Recognizing an acidic helical surface on a pathogenicity island protein

A surface crowded with carboxylates is well solvated, so a partner must repay the cost of displacing water with complementary charges, hydrogen bonds and close packing. The target here, a pathogenicity island protein or possibly one domain of it, poses this problem on helices that mix acidic side chains with nonpolar patches. All structures and binding effects described are predictions, not measurements, and may be mistaken.

Target sequence: MRKFKLTNEQIEFLKEMYPDNELVQQVLNSGENGVFEIDVDTKIDFMDYIEDESVYWMDKHQEGTSKTHMLESIRDDIYYQTN

Starting minibinder, 94 residues: SEEELKEELEKMSIEELKERLVESFSREVKVPSPHQILYVKYLLAGKPGPDEISEEEREEIRKARVVALSDFKKEGQIEVLLVAKALERKLFRQ

Predicted complex (target, then binder):
């Protein structure tokens, strides 16, 4: 199990962008009060998904830049809290 | 196919993936960008722990990673892209 924190801004972003994504919802439902706990396989799959989405929004040029920055911050925060 | 390659890469060790990364980067990337170089060096060195890297270094690597992955995709450098992602997945498990 890997434990990490996310900011309220990061959490609200994930809720707004991915309300129907099963993997994202699994992560959001893994904890409360901004503290989450997931197994290693879920962490790997989630971080991989976030990276794919980050690159996708980078290719969207205008509005994608802020989404890429948020997604990368989430991935980065999880990485350095759990490695 | 890409799917077959992904399956093959997932079976490789970290050291095998690092060797494959160097080989595929050399073959597919003729004039590497600074972001591609930094990202590949980061992967080959392994991921630093939270005490080994400053916030400024994290920001620099974060930007390089996203730009490098986008560049690999746009330039059709598919094997190095897949190898880099597979290696990063293995490093996340640590």
């Amino acid at each position: 199990m890997r434990k990490f924190k996310l900011t309220n801004e990061q959490i609200e972003f994930l809720k707004e962008m991915y309300p129907d994504n099963e993997l994202v919802q699994q992560v959001l439902n893994s904890g409360e009060n901004g503290v989450f706990e997931i197994d290693v396989d879920t962490k790997i799959d989630f971080m991989d998904y976030i990276e794919d989405e980050s690159v996708y929004w980078m290719d969207k040029h205008q509005e994608g830049t802020s989404k890429t920055h948020m997604l990368e911050s989430i991935r980065d925060d999880i990485y350095y809290q759990t490695n | 196919s890409e799917e077959e390659l992904k399956e093959e890469l997932e079976k490789m060790s970290i050291e095998e993936l690092k060797e494959r990364l160097v080989e595929s980067f050399s073959r597919e990337v003729k004039v590497p960008s600074p972001h591609q170089i930094l990202y590949v060096k980061y992967l080959l060195a392994g991921k630093p722990g939270p005490d080994e890297i400053s916030e400024e270094e994290r920001e620099e690597i974060r930007k390089a990673r996203v730009v490098a992955l986008s560049d690999f995709k746009k330039e059709g450098q598919i094997e190095v892209l897949l190898v880099a992602k597979a290696l990063e997945r293995k490093l996340f498990r640590q």

The binder meets the target mainly through helices 4 and 5 and the loop preceding helix 4. Each variant is made from the current lead and compared with it.

Round 1 tests Y42W in helix 3, and binding is expected to stay about level with the starting design. The tyrosine grazes target Y79 and Y80, while tryptophan grazes only Y80. Binder K47 gains a backbone hydrogen bond to target Y79, apparently to little effect, and the starting design is retained.

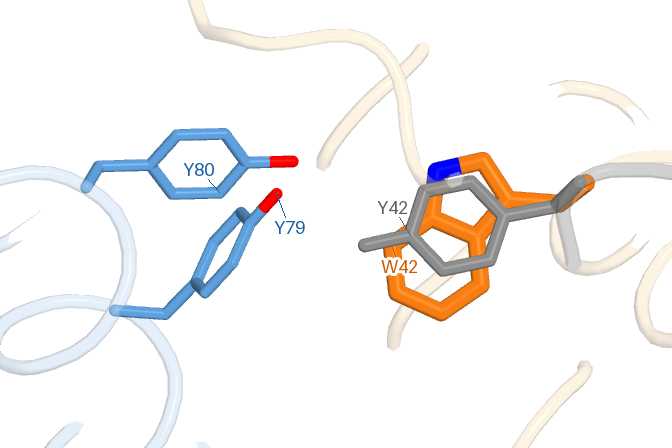
Y42W is shown with the old side chain in gray, the new one in orange, and target Y79 and Y80 in blue. Each close-up shows one of several predicted models, with close polar atoms joined by dashes; the discussion ignores those that don't recur across predictions.

In round 2, I53Y+D71Q is predicted to bind better and becomes the current lead. Loop residue I53 rests against target Y80, but tyrosine makes no lasting contact, and neither side chain at 71, in helix 4, engages the target. The contacts do not explain the gain, though shedding a negative charge may suit an acidic partner.

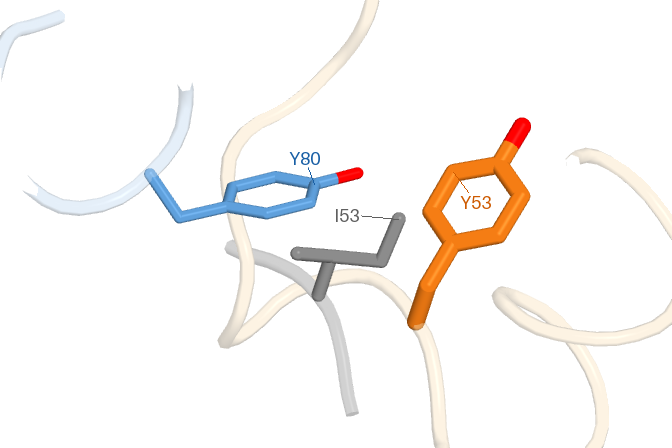
I53Y is shown with target Y80.

Incorporating F92A in round 3 boosts the computed affinity, and the mutation is kept. In helix 5, phenylalanine lies against target M47, R75 and Y79. Alanine retains the Y79 contact and a backbone hydrogen bond to target K43, and adds another to N83. The smaller side chain may let the backbone settle more favorably.

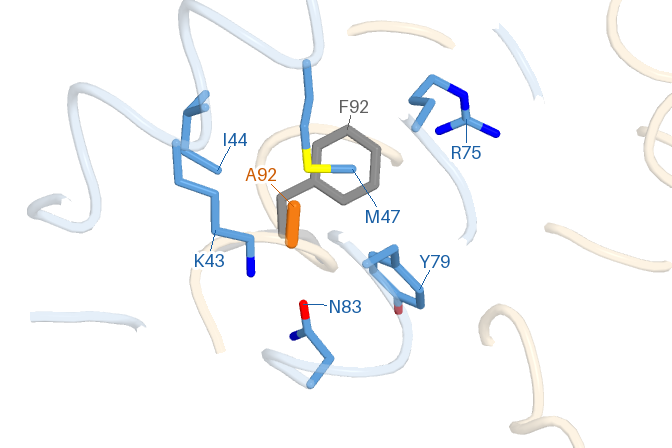
F92A is shown with target K43, M47, R75, Y79 and N83.

Round 4 brings V66Q, which, all told, is modelled to bind far more weakly and is dropped. From helix 4, valine nestles among target S54, V55, M58, T68 and E72. The variant cannot be placed reliably on the target, perhaps because a longer, polar side chain fits this partly nonpolar patch poorly.

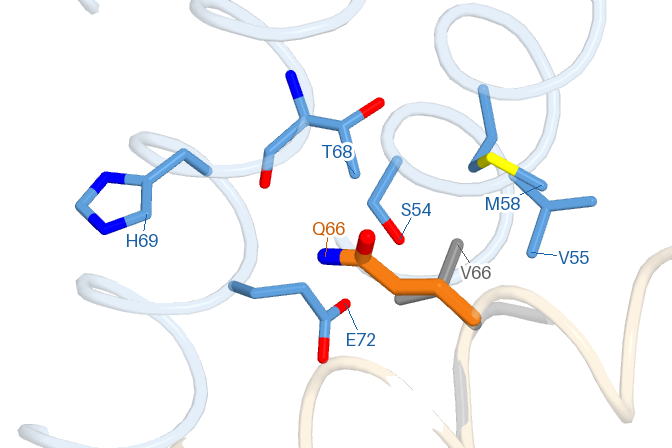
V66Q is overlaid on the earlier pose, with target S54, V55, M58, T68 and E72.

In round 5, R65K renders the binder far less potent in predicted binding and is set aside. This helix 4 arginine forms salt bridges with target E51 and E72 while lying against R75. The lysine variant's placement is uncertain. Since charge is conserved, the reach and broad hydrogen-bonding edge of the guanidinium group probably matter.

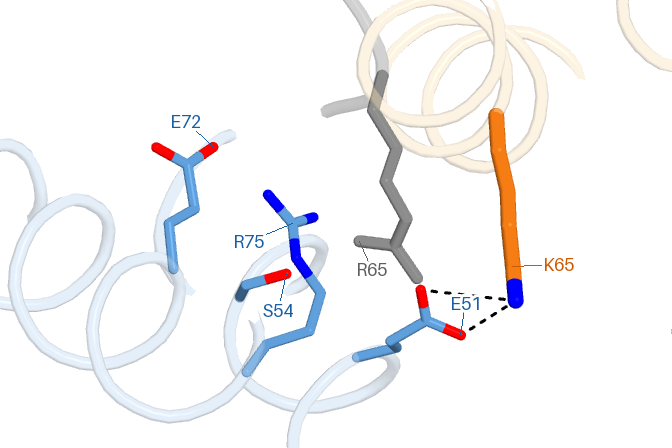
R65K is shown with target E51, S54, E72 and R75.

With S70K+R89Y in round 6, binding is expected to fall sharply, so the current lead stands. Binder S70, in helix 4, hydrogen-bonds to target D59, and R89, in helix 5, lies along target I44 and pairs with D48. No dependable arrangement emerges for the variant. Losing that salt bridge could be costly, but the mutations cannot be judged separately.

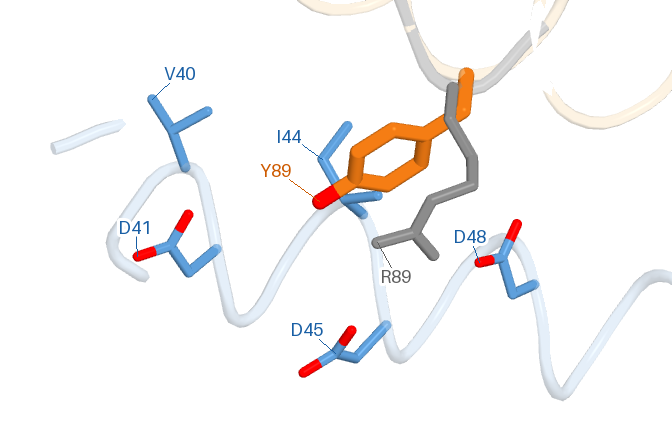
R89Y is overlaid on the earlier pose, with target I44, D45 and D48.

The round 7 variant, E59N+R89L, is predicted to bind far worse and is discarded. Binder E59, in helix 4, only brushes target H69, and asparagine has no steady partner. Leucine at 89 preserves packing against target I44 and D48 but forfeits the salt bridge, while binder V66 loses target V55 and binder K85 loses target E51. Together with round 6, this suggests that position 89 needs its charge, though neither round isolates it.

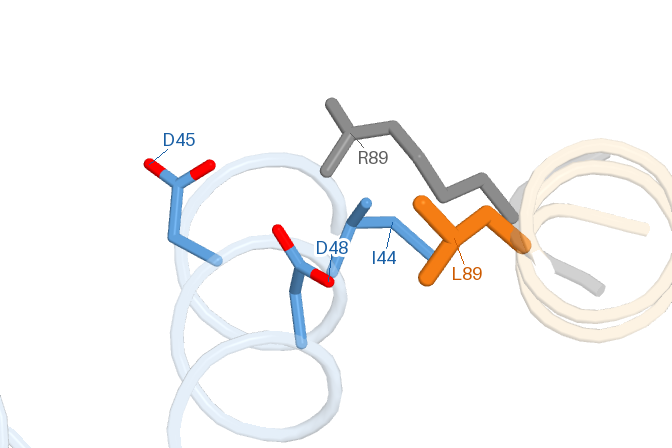
R89L is shown with target I44, D45 and D48.

Introducing K47F+L91Y+R93I in round 8 greatly reduces modelled affinity, and none is kept. In the current lead, loop residue K47 leans on target Y79 and, in helix 5, the L91 backbone bonds to target N83. Binder R93 covers target V40 and I44 and pairs with D41. Isoleucine cannot replace that ion pair, a possible cause, but the variant's contacts are unresolved.

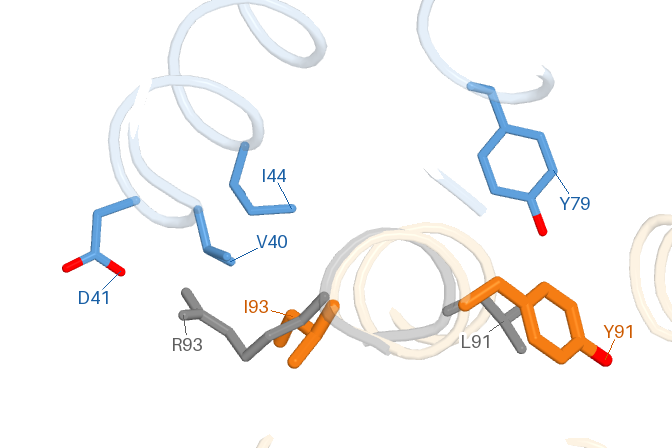
R93I and L91Y are shown with target V40, D41, I44 and Y79.

Round 9 tests G49L, which is computed to bind much more weakly and is rejected. The loop glycine only skims target Y80, and the variant has no well-defined binding mode. So light a contact explains little. Leucine may crowd the ring or disfavor a backbone shape that glycine allows.

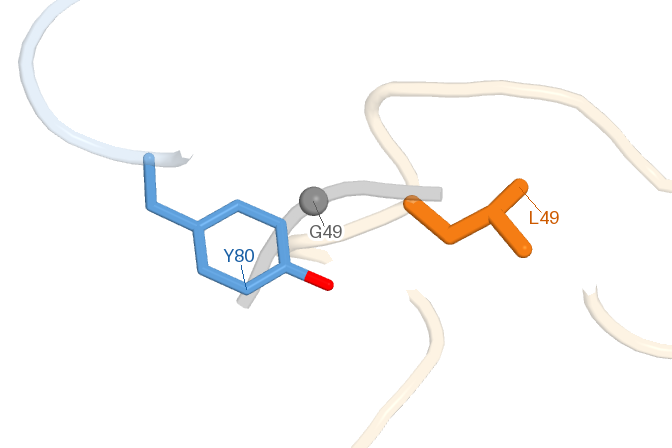
G49L is overlaid on the earlier pose, with target Y80.

In round 10, R62H+L91Q+A92Q makes the binder a far less potent partner in the predictions, leaving the current lead in place. Binder R62, in helix 4, lies across target E72 and pairs with D76. Binder L91 and A92 bond through the backbone to target N83, and A92 touches Y79. The variant's position is unclear, and either lost charge at 62 or added polar bulk at 92 could contribute.

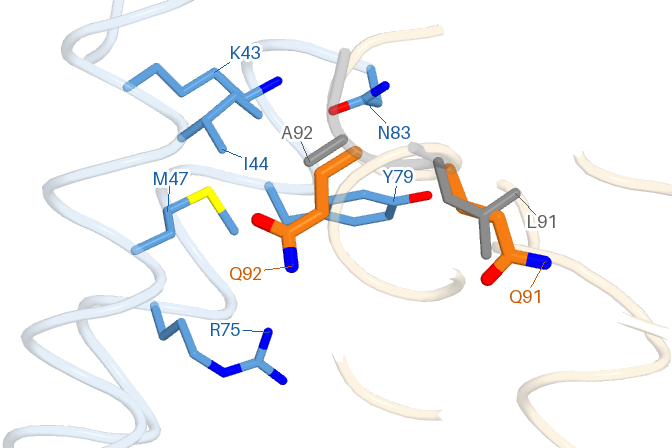
A92Q and L91Q are overlaid on the earlier pose, with target K43, M47, Y79 and N83.

Once K47M+R58Q is introduced in round 11, binding is expected to decrease steeply, and the pair is dropped. Binder K47 and helix 4 residue R58 rest on target Y79 and Y80, respectively. The variant yields no trustworthy complex. Both mutations remove positive charge, which may weaken attraction to the acidic surface.

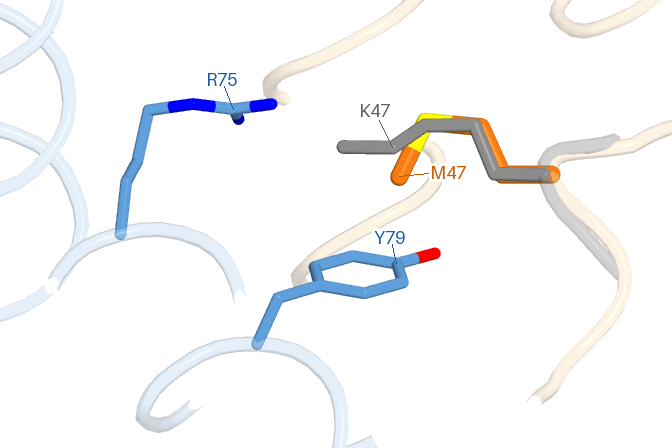
K47M is overlaid on the earlier pose, with target R75 and Y79.

Round 12's K47E+G49M+R62K is predicted to bind much worse and is not retained. Glutamate might have relieved repulsion between binder K47 and target R75, but no reliable structure shows this, or whether lysine keeps the salt bridge from binder R62 to target D76. As in round 9, the loop glycine is replaced, making G49M a plausible cause.

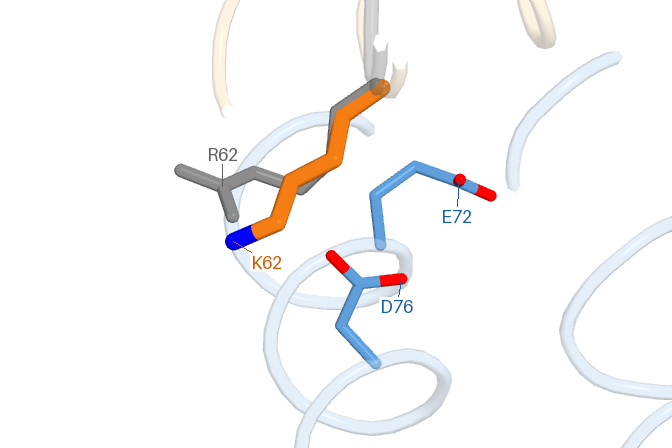
R62K is overlaid on the earlier pose, with target E72 and D76.

Incorporating K74Y+K85H in round 13 lowers the computed affinity, so both lysines stay. Binder K74, in helix 4, pairs with target D59, and K85, in helix 5, with target E51 and D52. Tyrosine instead packs along target M58, D59 and K60 and bonds to the M58 backbone, while histidine touches target D48 and hydrogen-bonds to E51. These neutral contacts seem not to repay the lost salt bridges, and packing around binder V66 also shifts.

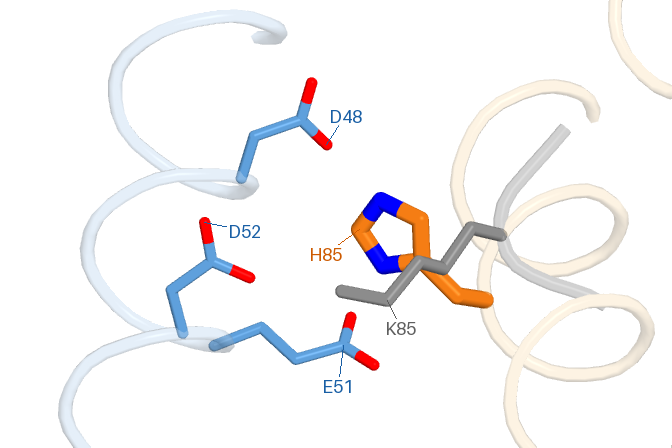
K85H is shown with target D48, E51 and D52.

Round 14 tests the reversion Y53I, which, all told, is modelled to bind more strongly and is carried forward. Neither side chain holds a steady target contact in this comparison, so the benefit may lie in the loop's own shape. The result suggests that D71Q supplies the gain in round 2.

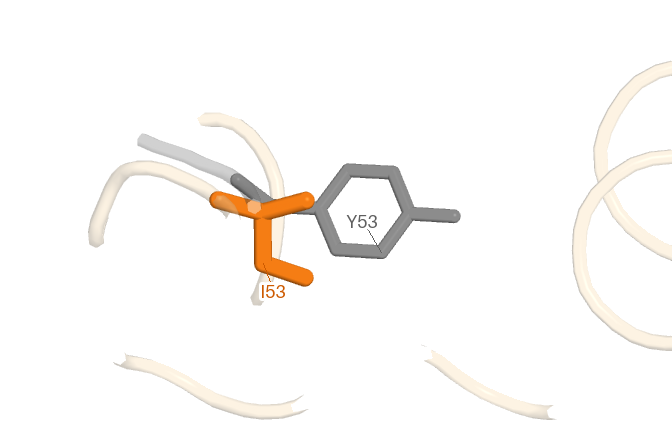
Y53I is shown with no target residue near enough to draw.

In round 15, K47M+R62K+L81Y renders the binder more potent in predicted binding and becomes the current lead. Methionine keeps the packing on target Y79, adds a backbone hydrogen bond to it and removes a positive charge near target R75. Lysine at 62 still lies against target E72 and D76, without the salt bridge. In helix 5, tyrosine at 81 hydrogen-bonds to target D52, where leucine had no lasting contact. No single mutation can be credited, but K47M and R62K are tolerated here, which points toward their companions in rounds 11 and 12.

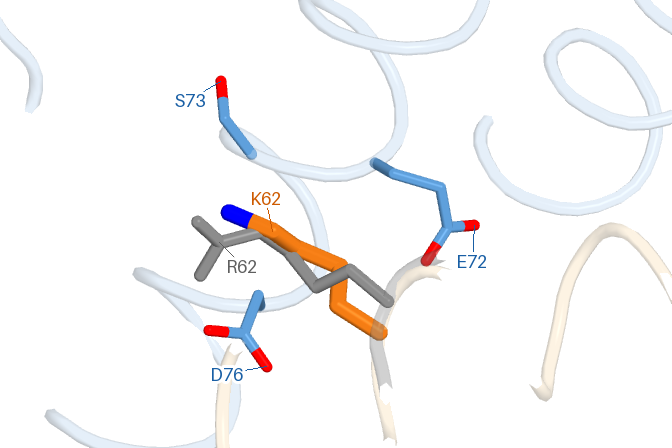
R62K is shown with target E72, S73 and D76.

With K62Q+E88R in round 16, binding is expected to drop far below that of the current lead, which is kept. Glutamine touches target E72 and hydrogen-bonds to D76. In helix 5, arginine turns repulsion from target E51 into salt bridges with D48 and E51, but approaches target R75. Meanwhile, binder P48 and I53 lose hold of target Y80. The new repulsion, the loosened loop or the neutral residue at 62 may outweigh the added ion pairs.

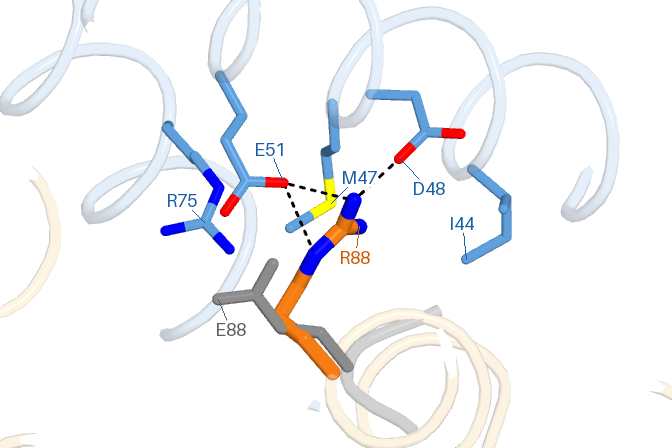
E88R is shown with target D48, E51 and R75.

The best design overall is that of round 15. It differs from the start by K47M+R62K+D71Q+L81Y+F92A and is predicted to bind far better.

Final sequence: SEEELKEELEKMSIEELKERLVESFSREVKVPSPHQILYVKYLLAGMPGPDEISEEEREEIKKARVVALSQFKKEGQIEVYLVAKALERKLARQ

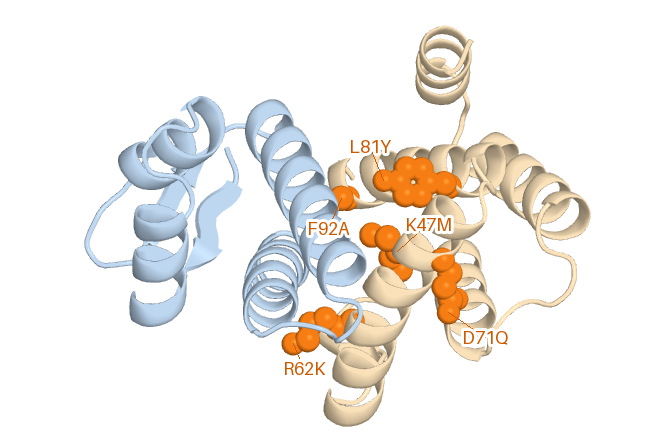
The final complex is shown with the target in pale blue, the binder in pale orange and side chains that differ from the start as orange spheres.

Against this target, the predictions favor well-placed positive side chains around a compact nonpolar center. Binder V66 and L69 form that center near target V55. Around it, binder R65 pairs with target E51 and E72, K85 with target D48, E51 and D52, R89 with target D48, R93 with target D41, and R58 with target D76 and D77. The binder's loop lies against target Y79 and Y80, and its C-terminal backbone bonds to target K43 and N83.

Single mutations give the clearest preferences in the binder: arginine over lysine at 65, valine over glutamine at 66, glycine over leucine at 49, isoleucine over tyrosine at 53, and alanine over phenylalanine at 92. Combined mutations more tentatively favor positive residues at 58, 62, 74, 85, 89 and 93, with methionine at 47, glutamine at 71 and tyrosine at 81. The predictions discourage adding bulk at the loop glycine, putting a long polar group in the nonpolar center, and trading the salt bridges of helix 5 for neutral packing.